Client: Here is my target, an acetyltransferase family protein from Francisellaceae: MNLQTLSLSEIYYEDTLNLIRESNYDFSWSDKQIFETFKKKNNIAFGLFNNEELIGISFYLLALDEAELLYITLRKDFRNKGLAYYFLEDNIRSLTKKDIKSIFLEVDLTNLFAIKLYEKLHFKNISMRKNYYKYPNGKTSDALIYQLRIED

And here is my starting design, a 90-residue minibinder: ETSLARLVASVPPDDERGRLLREFGEELAAIDPIRGAVTYRRVLNVADDLSVAALESLMRRVREAFARDGGPSLAEFMRLYREVEEEAAR

This is the structural model for those sequences.
């Protein structure tokens, strides 16, 4: 594998759509909303590439010196290989260079894999909301809000 | 100083959009400053792409979500924003 993390421009929009559709049946954003992520100056999309092939994406929004991780996914055949840790570490490095001081995210309490990953990256739980996520089957789950403070 | 307080202070109060954004941020701070900050960052991110009327509509929908069950999830926020955009396009 020859892995590289890059900021994505809108030329990767179609590849991004394809990756999302293959990776996640439950993604709630419209195609227009995904496209707008590439267009907004206060949004950043990162791509994880294996050689020249897009195998992962992440979306962030920026406000002041803070960022929120909105979405992250890897192509199914590249999961469970430690690549999410590598990719997020590169994302954090890039955001640090843009003078971001904190990164926030929200995660379903039941997503134990993602929670373990974020805690390994030194994110800290700062809040919890019971019955925050509402699913089509009528079930709910709790949310955790995590923060990574980026030290000077 | 809380994340939400810093975000609100960063908004210039010089025009109606800025005044609405600051008032809304103070309102969210009174409800839940941590969850308020999460949603406020999202509002700030889209605010410049919306007319004042559309921004007020988004704020109303977010306010209703806070009253109902403590504010929108990310998926819920993206849906509310899409609805406001569709309304504005009619």

How does it sit?

Consultant: The structures and binding effects I describe are all computational predictions, not measurements. The binder's helix 1 lies by target residues A63 to E66. Helix 3 crosses the target's strands, with R41 and R42 pairing with the acidic E66, E68 and E106. A binder loop follows the target's R129 to K134, and helix 5 meets W29, Q33 and L70.

Client: What about G to Q at position 70, with Y to W at position 81?

Consultant: The binder's loop residue G70 grazes the target's R129 and Y132, while Y81, in helix 5, brushes Q33 and K40. This mutant is predicted to be neutral. Q70 hydrogen-bonds with R129 and K130, and W81 rests against Q33, E36 and K40, but neighbouring loop contacts disappear, perhaps cancelling the gain. Neither substitution is kept.

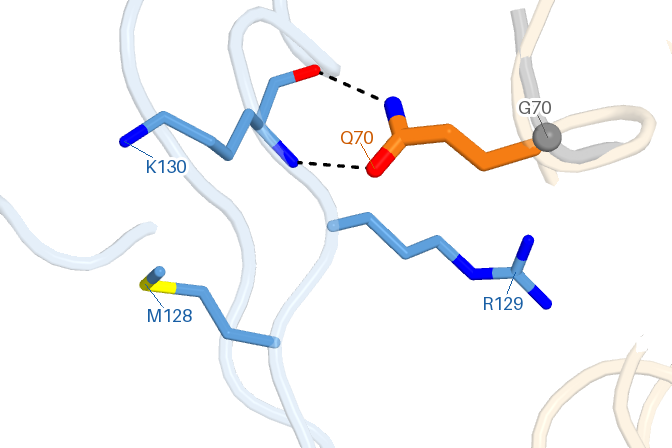
G to Q at position 70 near target M128, R129 and K130, with the old side chain gray, the new one orange and target residues blue. These views use one predicted model apiece and draw its polar contacts as dashes; the description keeps to bonds found in a majority of the models.

Client: And V to I at position 38?

Consultant: V38, in helix 3, leans on the target's I145. The modelled interface improves. Isoleucine holds that contact and also reaches F104, so its extra carbon probably fills this hydrophobic patch better. This mutant becomes the incumbent, the best design so far, on which further substitutions are made.

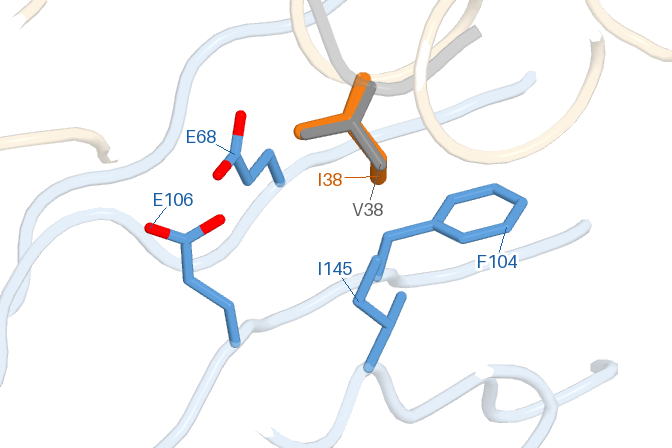
V to I at position 38, with target E68, F104, E106 and I145.

Client: In helix 1, what of R to Q at position 6 and L to V at position 7?

Consultant: R6 forms salt bridges with the target's D65 and E66, and L7 lies against A63 and L64. The mutant is expected to be a much weaker binder. Q6 only skims L64, and V7 loses A63. Both lost charge pairing and reduced packing could contribute. The incumbent stays.

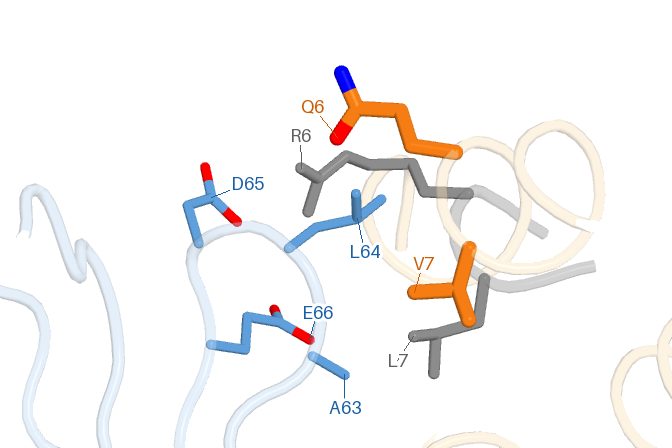
R to Q at position 6 and L to V at position 7, with target A63 to E66.

Client: Suppose R to Q at position 6 comes with V to L at position 46?

Consultant: R6 has those salt bridges, and V46, in helix 3, is marginally in contact with the target's K40. The modelled interface deteriorates sharply, so both are dropped. L46 reaches L61, but the binder's N45 loses L61 and N43. The missing arginine, shared with the previous mutant, is a likely cause, though it is not isolated here.

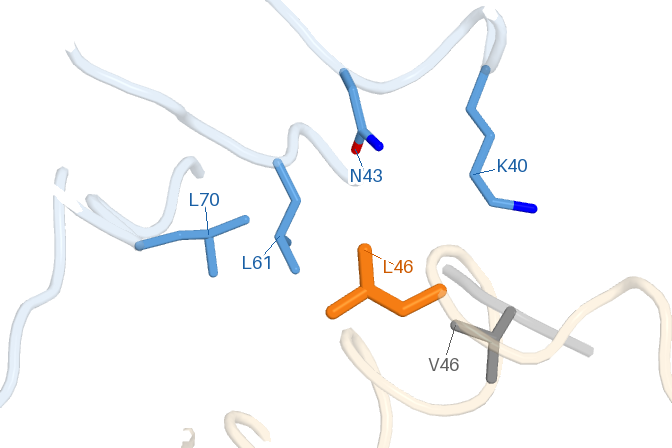
V to L at position 46, with target K40, N43, L61 and L70.

Client: What does A to G at position 75 do?

Consultant: A75, in helix 5, just reaches the target's S28. The substitution is predicted to be neutral and is not kept. Glycine makes a backbone hydrogen bond to S28, and the methyl group seems dispensable.

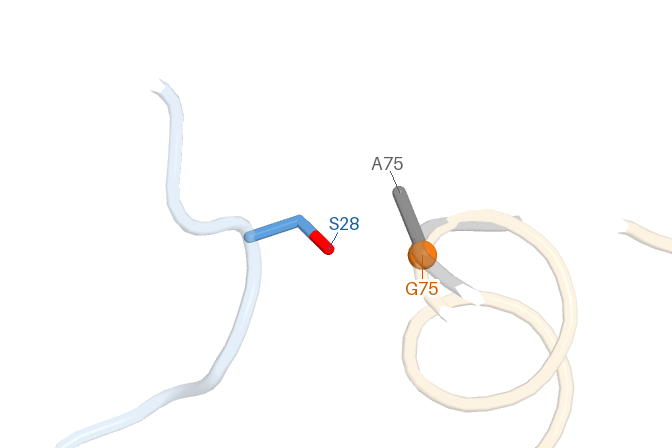
A to G at position 75, beside target S28.

Client: How about R to G at position 35, plus E to Q at position 85?

Consultant: R35, in helix 3, hydrogen-bonds to the target's M128 backbone but presses against the equally positive R129. E85, in helix 5, pairs with K32 but sits near the negative E36. Together the substitutions are predicted to be beneficial, giving a new incumbent. G35 hardly meets R129, and Q85 hydrogen-bonds to E36. Relief of like-charge repulsion plausibly outweighs the lost bonds, though neither substitution can be credited alone.

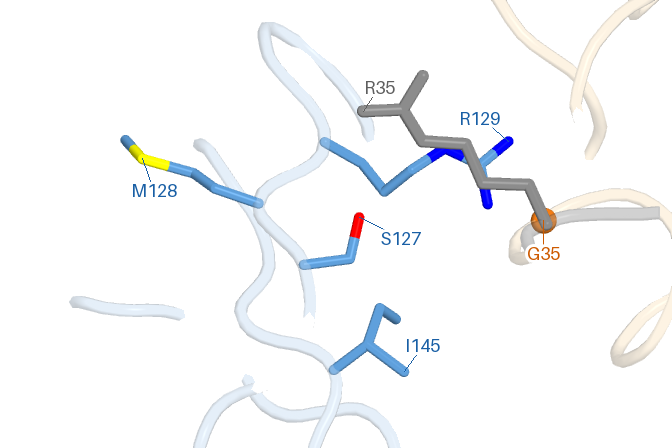
R to G at position 35, with target S127, M128, R129 and I145.

Client: And E to L at position 76?

Consultant: E76, in helix 5, has only faint contact with the target's Y132 and K134. The modelled interface is essentially unchanged, as is the incumbent. Leucine finds no lasting partner, suggesting that this side chain contributes little.

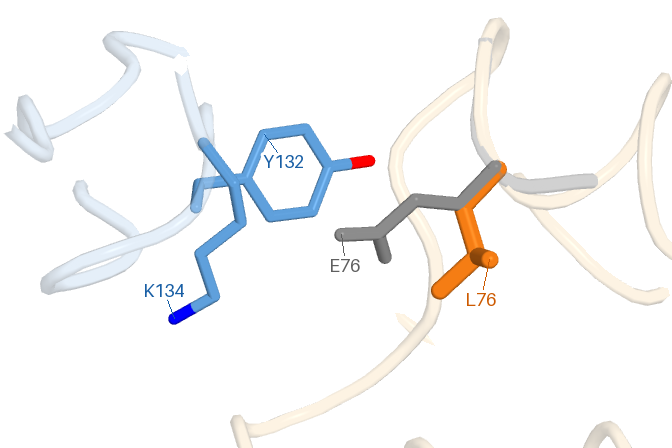
E to L at position 76, near target Y132 and K134.

Client: What about E to M at position 1 and L to I at position 4?

Consultant: Neither the terminal E1 nor L4, in helix 1, has a persistent contact with the target. The mutant is expected to be a stronger binder and takes over as the incumbent. The new residues make no persistent contact either, so the contacts don't explain the gain.

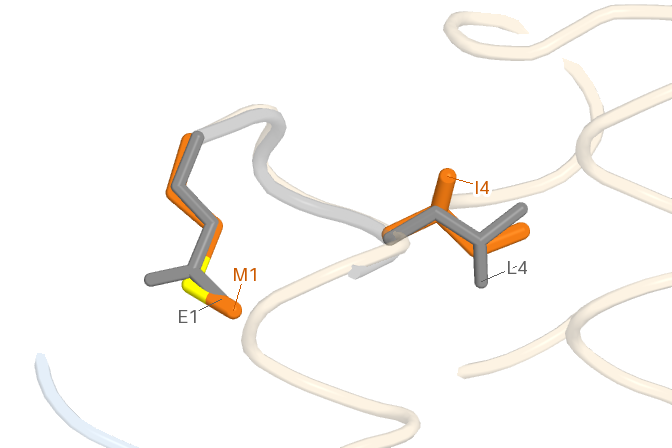
E to M at position 1 and L to I at position 4, with no target residue close enough to draw.

Client: Now F to K at position 66, with A to V at position 75?

Consultant: The binder's F66, in helix 4, grazes the target's R129, and A75 grazes S28. The pair is predicted to be deleterious and is discarded. V75 gains a backbone hydrogen bond to S28, K66 has no steady partner, and the binder's I34, G35 and I38 lose contacts. Helix 3 may be shifting, but either substitution could be responsible.

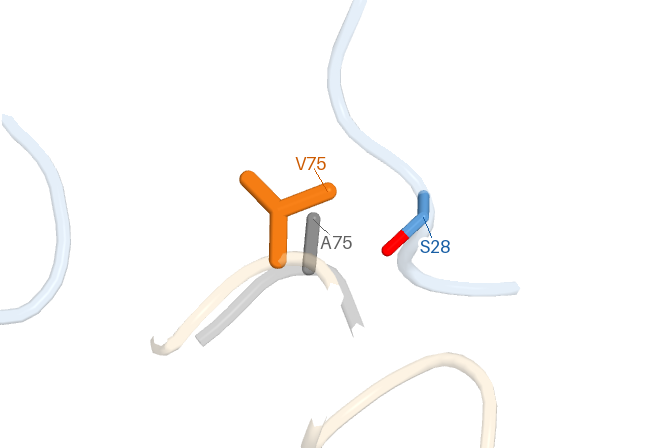
A to V at position 75, beside target S28.

Client: What happens with S to K at position 3 and D to A at position 32?

Consultant: S3, in helix 1, hydrogen-bonds to the target's E66, and the binder's loop residue D32 lightly touches R129. A far weaker binder is expected, so the incumbent stands. K3 pairs with E66 but approaches the positive R149, while the binder's R6 loses its own bridge to E66. Lysine may be competing with R6, although A32, now without a steady contact, could also matter.

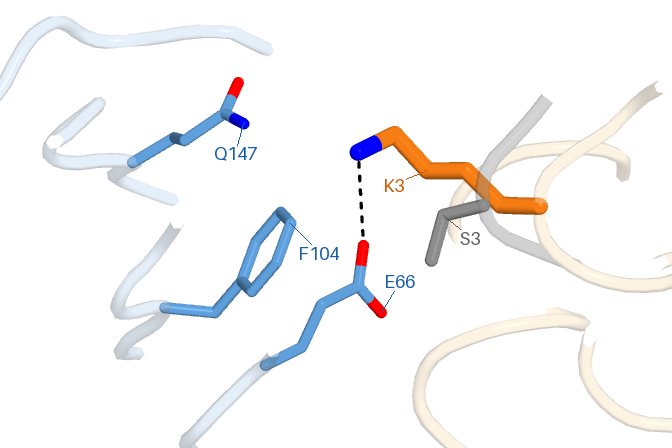
S to K at position 3, with target E66, F104 and Q147.

Client: And R to N at position 42, together with R to Y at position 82?

Consultant: R42, in helix 3, bridges to the target's E68 and E106, lies on L61 and hydrogen-bonds to Y132, though it is near R129. R82, in helix 5, hydrogen-bonds to S28 and Q33. The modelled interface deteriorates, and neither is kept. N42 scarcely reaches the strands, and Y82 rests on K32 and Q33 without the old bonds. Losing R42's salt bridges is a plausible cause, but the effects can't be separated.

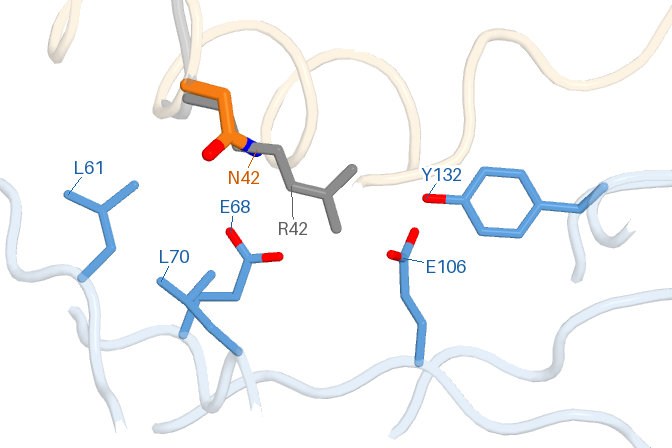
R to N at position 42, with target L61, E68, L70, E106 and Y132.

Client: What about R to E at position 6 alone?

Consultant: In the incumbent, R6 lies along the target's L64 and pairs with D65 and E66. The substitution is predicted to be deleterious and is dropped. Glutamate only brushes L64, and the binder's S3 loses its bond to E66, although M1 and T2 gain contacts. Like glutamine, it cannot form the salt bridges, which suggests this acidic spot wants a positive partner.

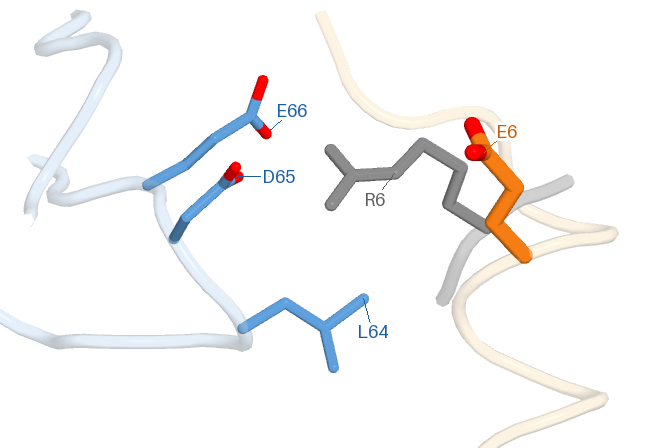
R to E at position 6, with target L64, D65 and E66.

Client: How do E to D at position 76 and Y to F at position 81 fare?

Consultant: E76 now has no stable partner, and Y81 skims the target's Q33, E36 and K40. The modelled interface holds about level, and the incumbent remains. D76 also has no partner and F81 only grazes Q33, so the tyrosine hydroxyl appears unimportant.

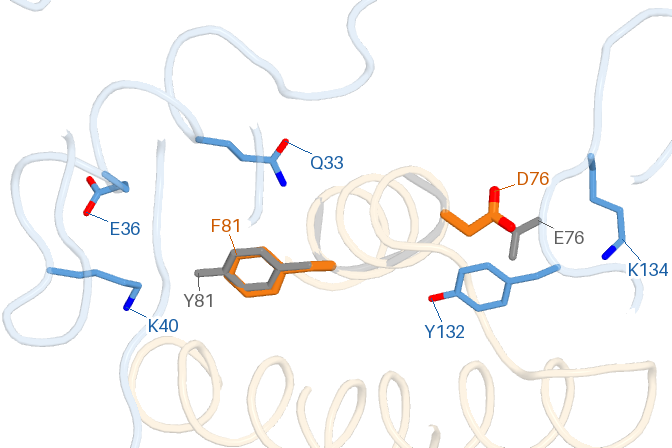
E to D at position 76 and Y to F at position 81, with target Q33, E36, K40, Y132 and K134.

Client: And Y to D at position 81?

Consultant: Y81 starts with the same light contacts. The predicted effect is neutral, so tyrosine stays. Aspartate hydrogen-bonds to the target's Q33. With tryptophan and phenylalanine also tolerated, this position seems undemanding.

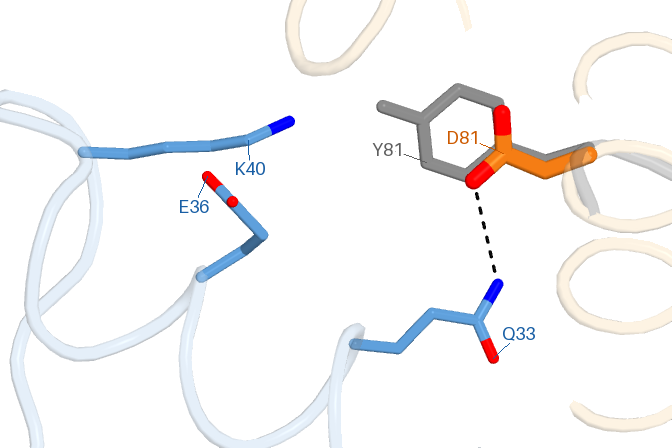
Y to D at position 81, with target Q33, E36 and K40.

Client: What of G to I at position 70?

Consultant: In the incumbent, G70's backbone hydrogen-bonds to the target's R129 and K130. This mutant is expected to be a weaker binder and is set aside. Isoleucine rests against R129 and Y132, but those bonds vanish. Glutamine, in the earlier neutral mutant, bonded to both residues, so preserving the hydrogen bonds may matter more than being small.

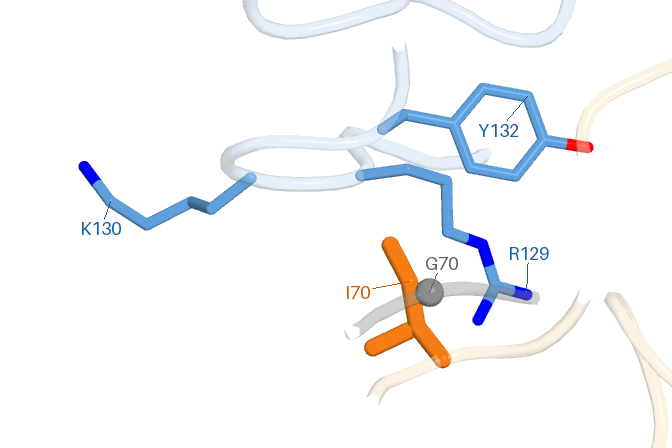
G to I at position 70, with target R129, K130 and Y132.

Client: And L to R at position 74?

Consultant: L74, in helix 5, nestles against the target's W29 and L70. The substitution is predicted to be strongly deleterious and is not kept. Arginine gains a salt bridge to E106 and a hydrogen bond to L70's backbone, but loses W29. Placing a charge in this hydrophobic site probably costs more than the new bonds repay.

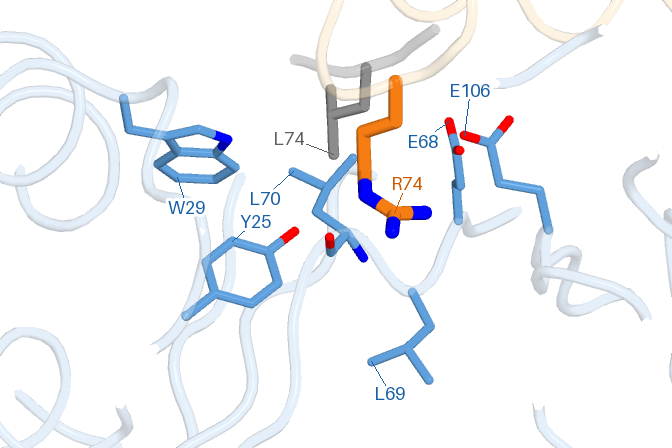
L to R at position 74, with target Y25, W29, E68, L69, L70 and E106.

Client: What about P to G at position 72, with E to A at position 76?

Consultant: The binder's loop residue P72 makes a backbone hydrogen bond to the target's Y132, while E76 has no steady contact. The modelled interface deteriorates, so the incumbent stays. G72 keeps the bond and A76 has no partner, but helix 3 loses contacts. Since position 76 tolerates other substitutions, I suspect glycine loosens the loop, though that is not isolated.

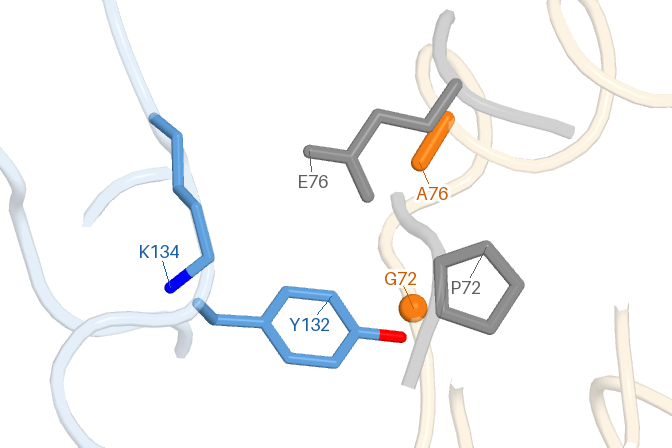
P to G at position 72 and E to A at position 76, near target Y132 and K134.

Client: Which design comes out best overall?

Consultant: The incumbent, carrying M1, I4, G35, I38 and Q85, is expected to be a much stronger binder than the start, and its interface is predicted with confidence. Its sequence is: MTSIARLVASVPPDDERGRLLREFGEELAAIDPIGGAITYRRVLNVADDLSVAALESLMRRVREAFARDGGPSLAEFMRLYREVQEEAAR

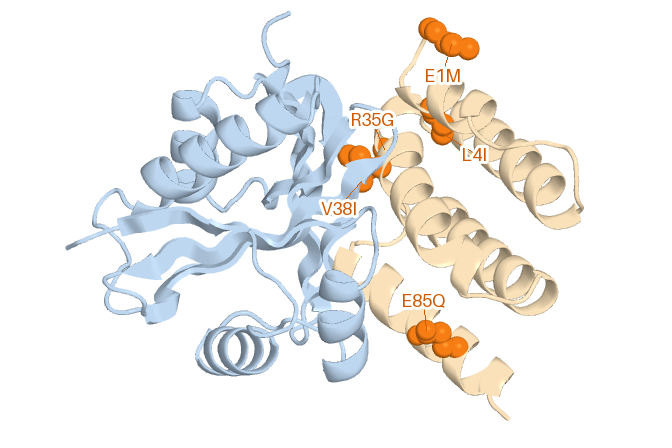
The final complex, with the target pale blue, the binder pale orange and side chains that differ from the start as orange spheres.

Client: So what does this target want from a binder?

Consultant: The predictions favor arginine at binder position 6, facing the target's D65 and E66, and hydrophobic side chains at 38 and 74: isoleucine against I145, leucine against W29 and L70. Less directly, they favor arginine at 42 for E68 and E106, and uncharged residues at 35 and 85, near the target's R129 and E36. The binder's R41, M78 and R82 also carry the modelled interface, but none is varied alone. The binder loop seems to need its hydrogen bonds at 70, and perhaps proline at 72, whereas 76 and 81 are permissive. The predictions argue against removing the positive charge at 6, putting isoleucine at 70, or trading the hydrophobic fit at 74 for a salt bridge.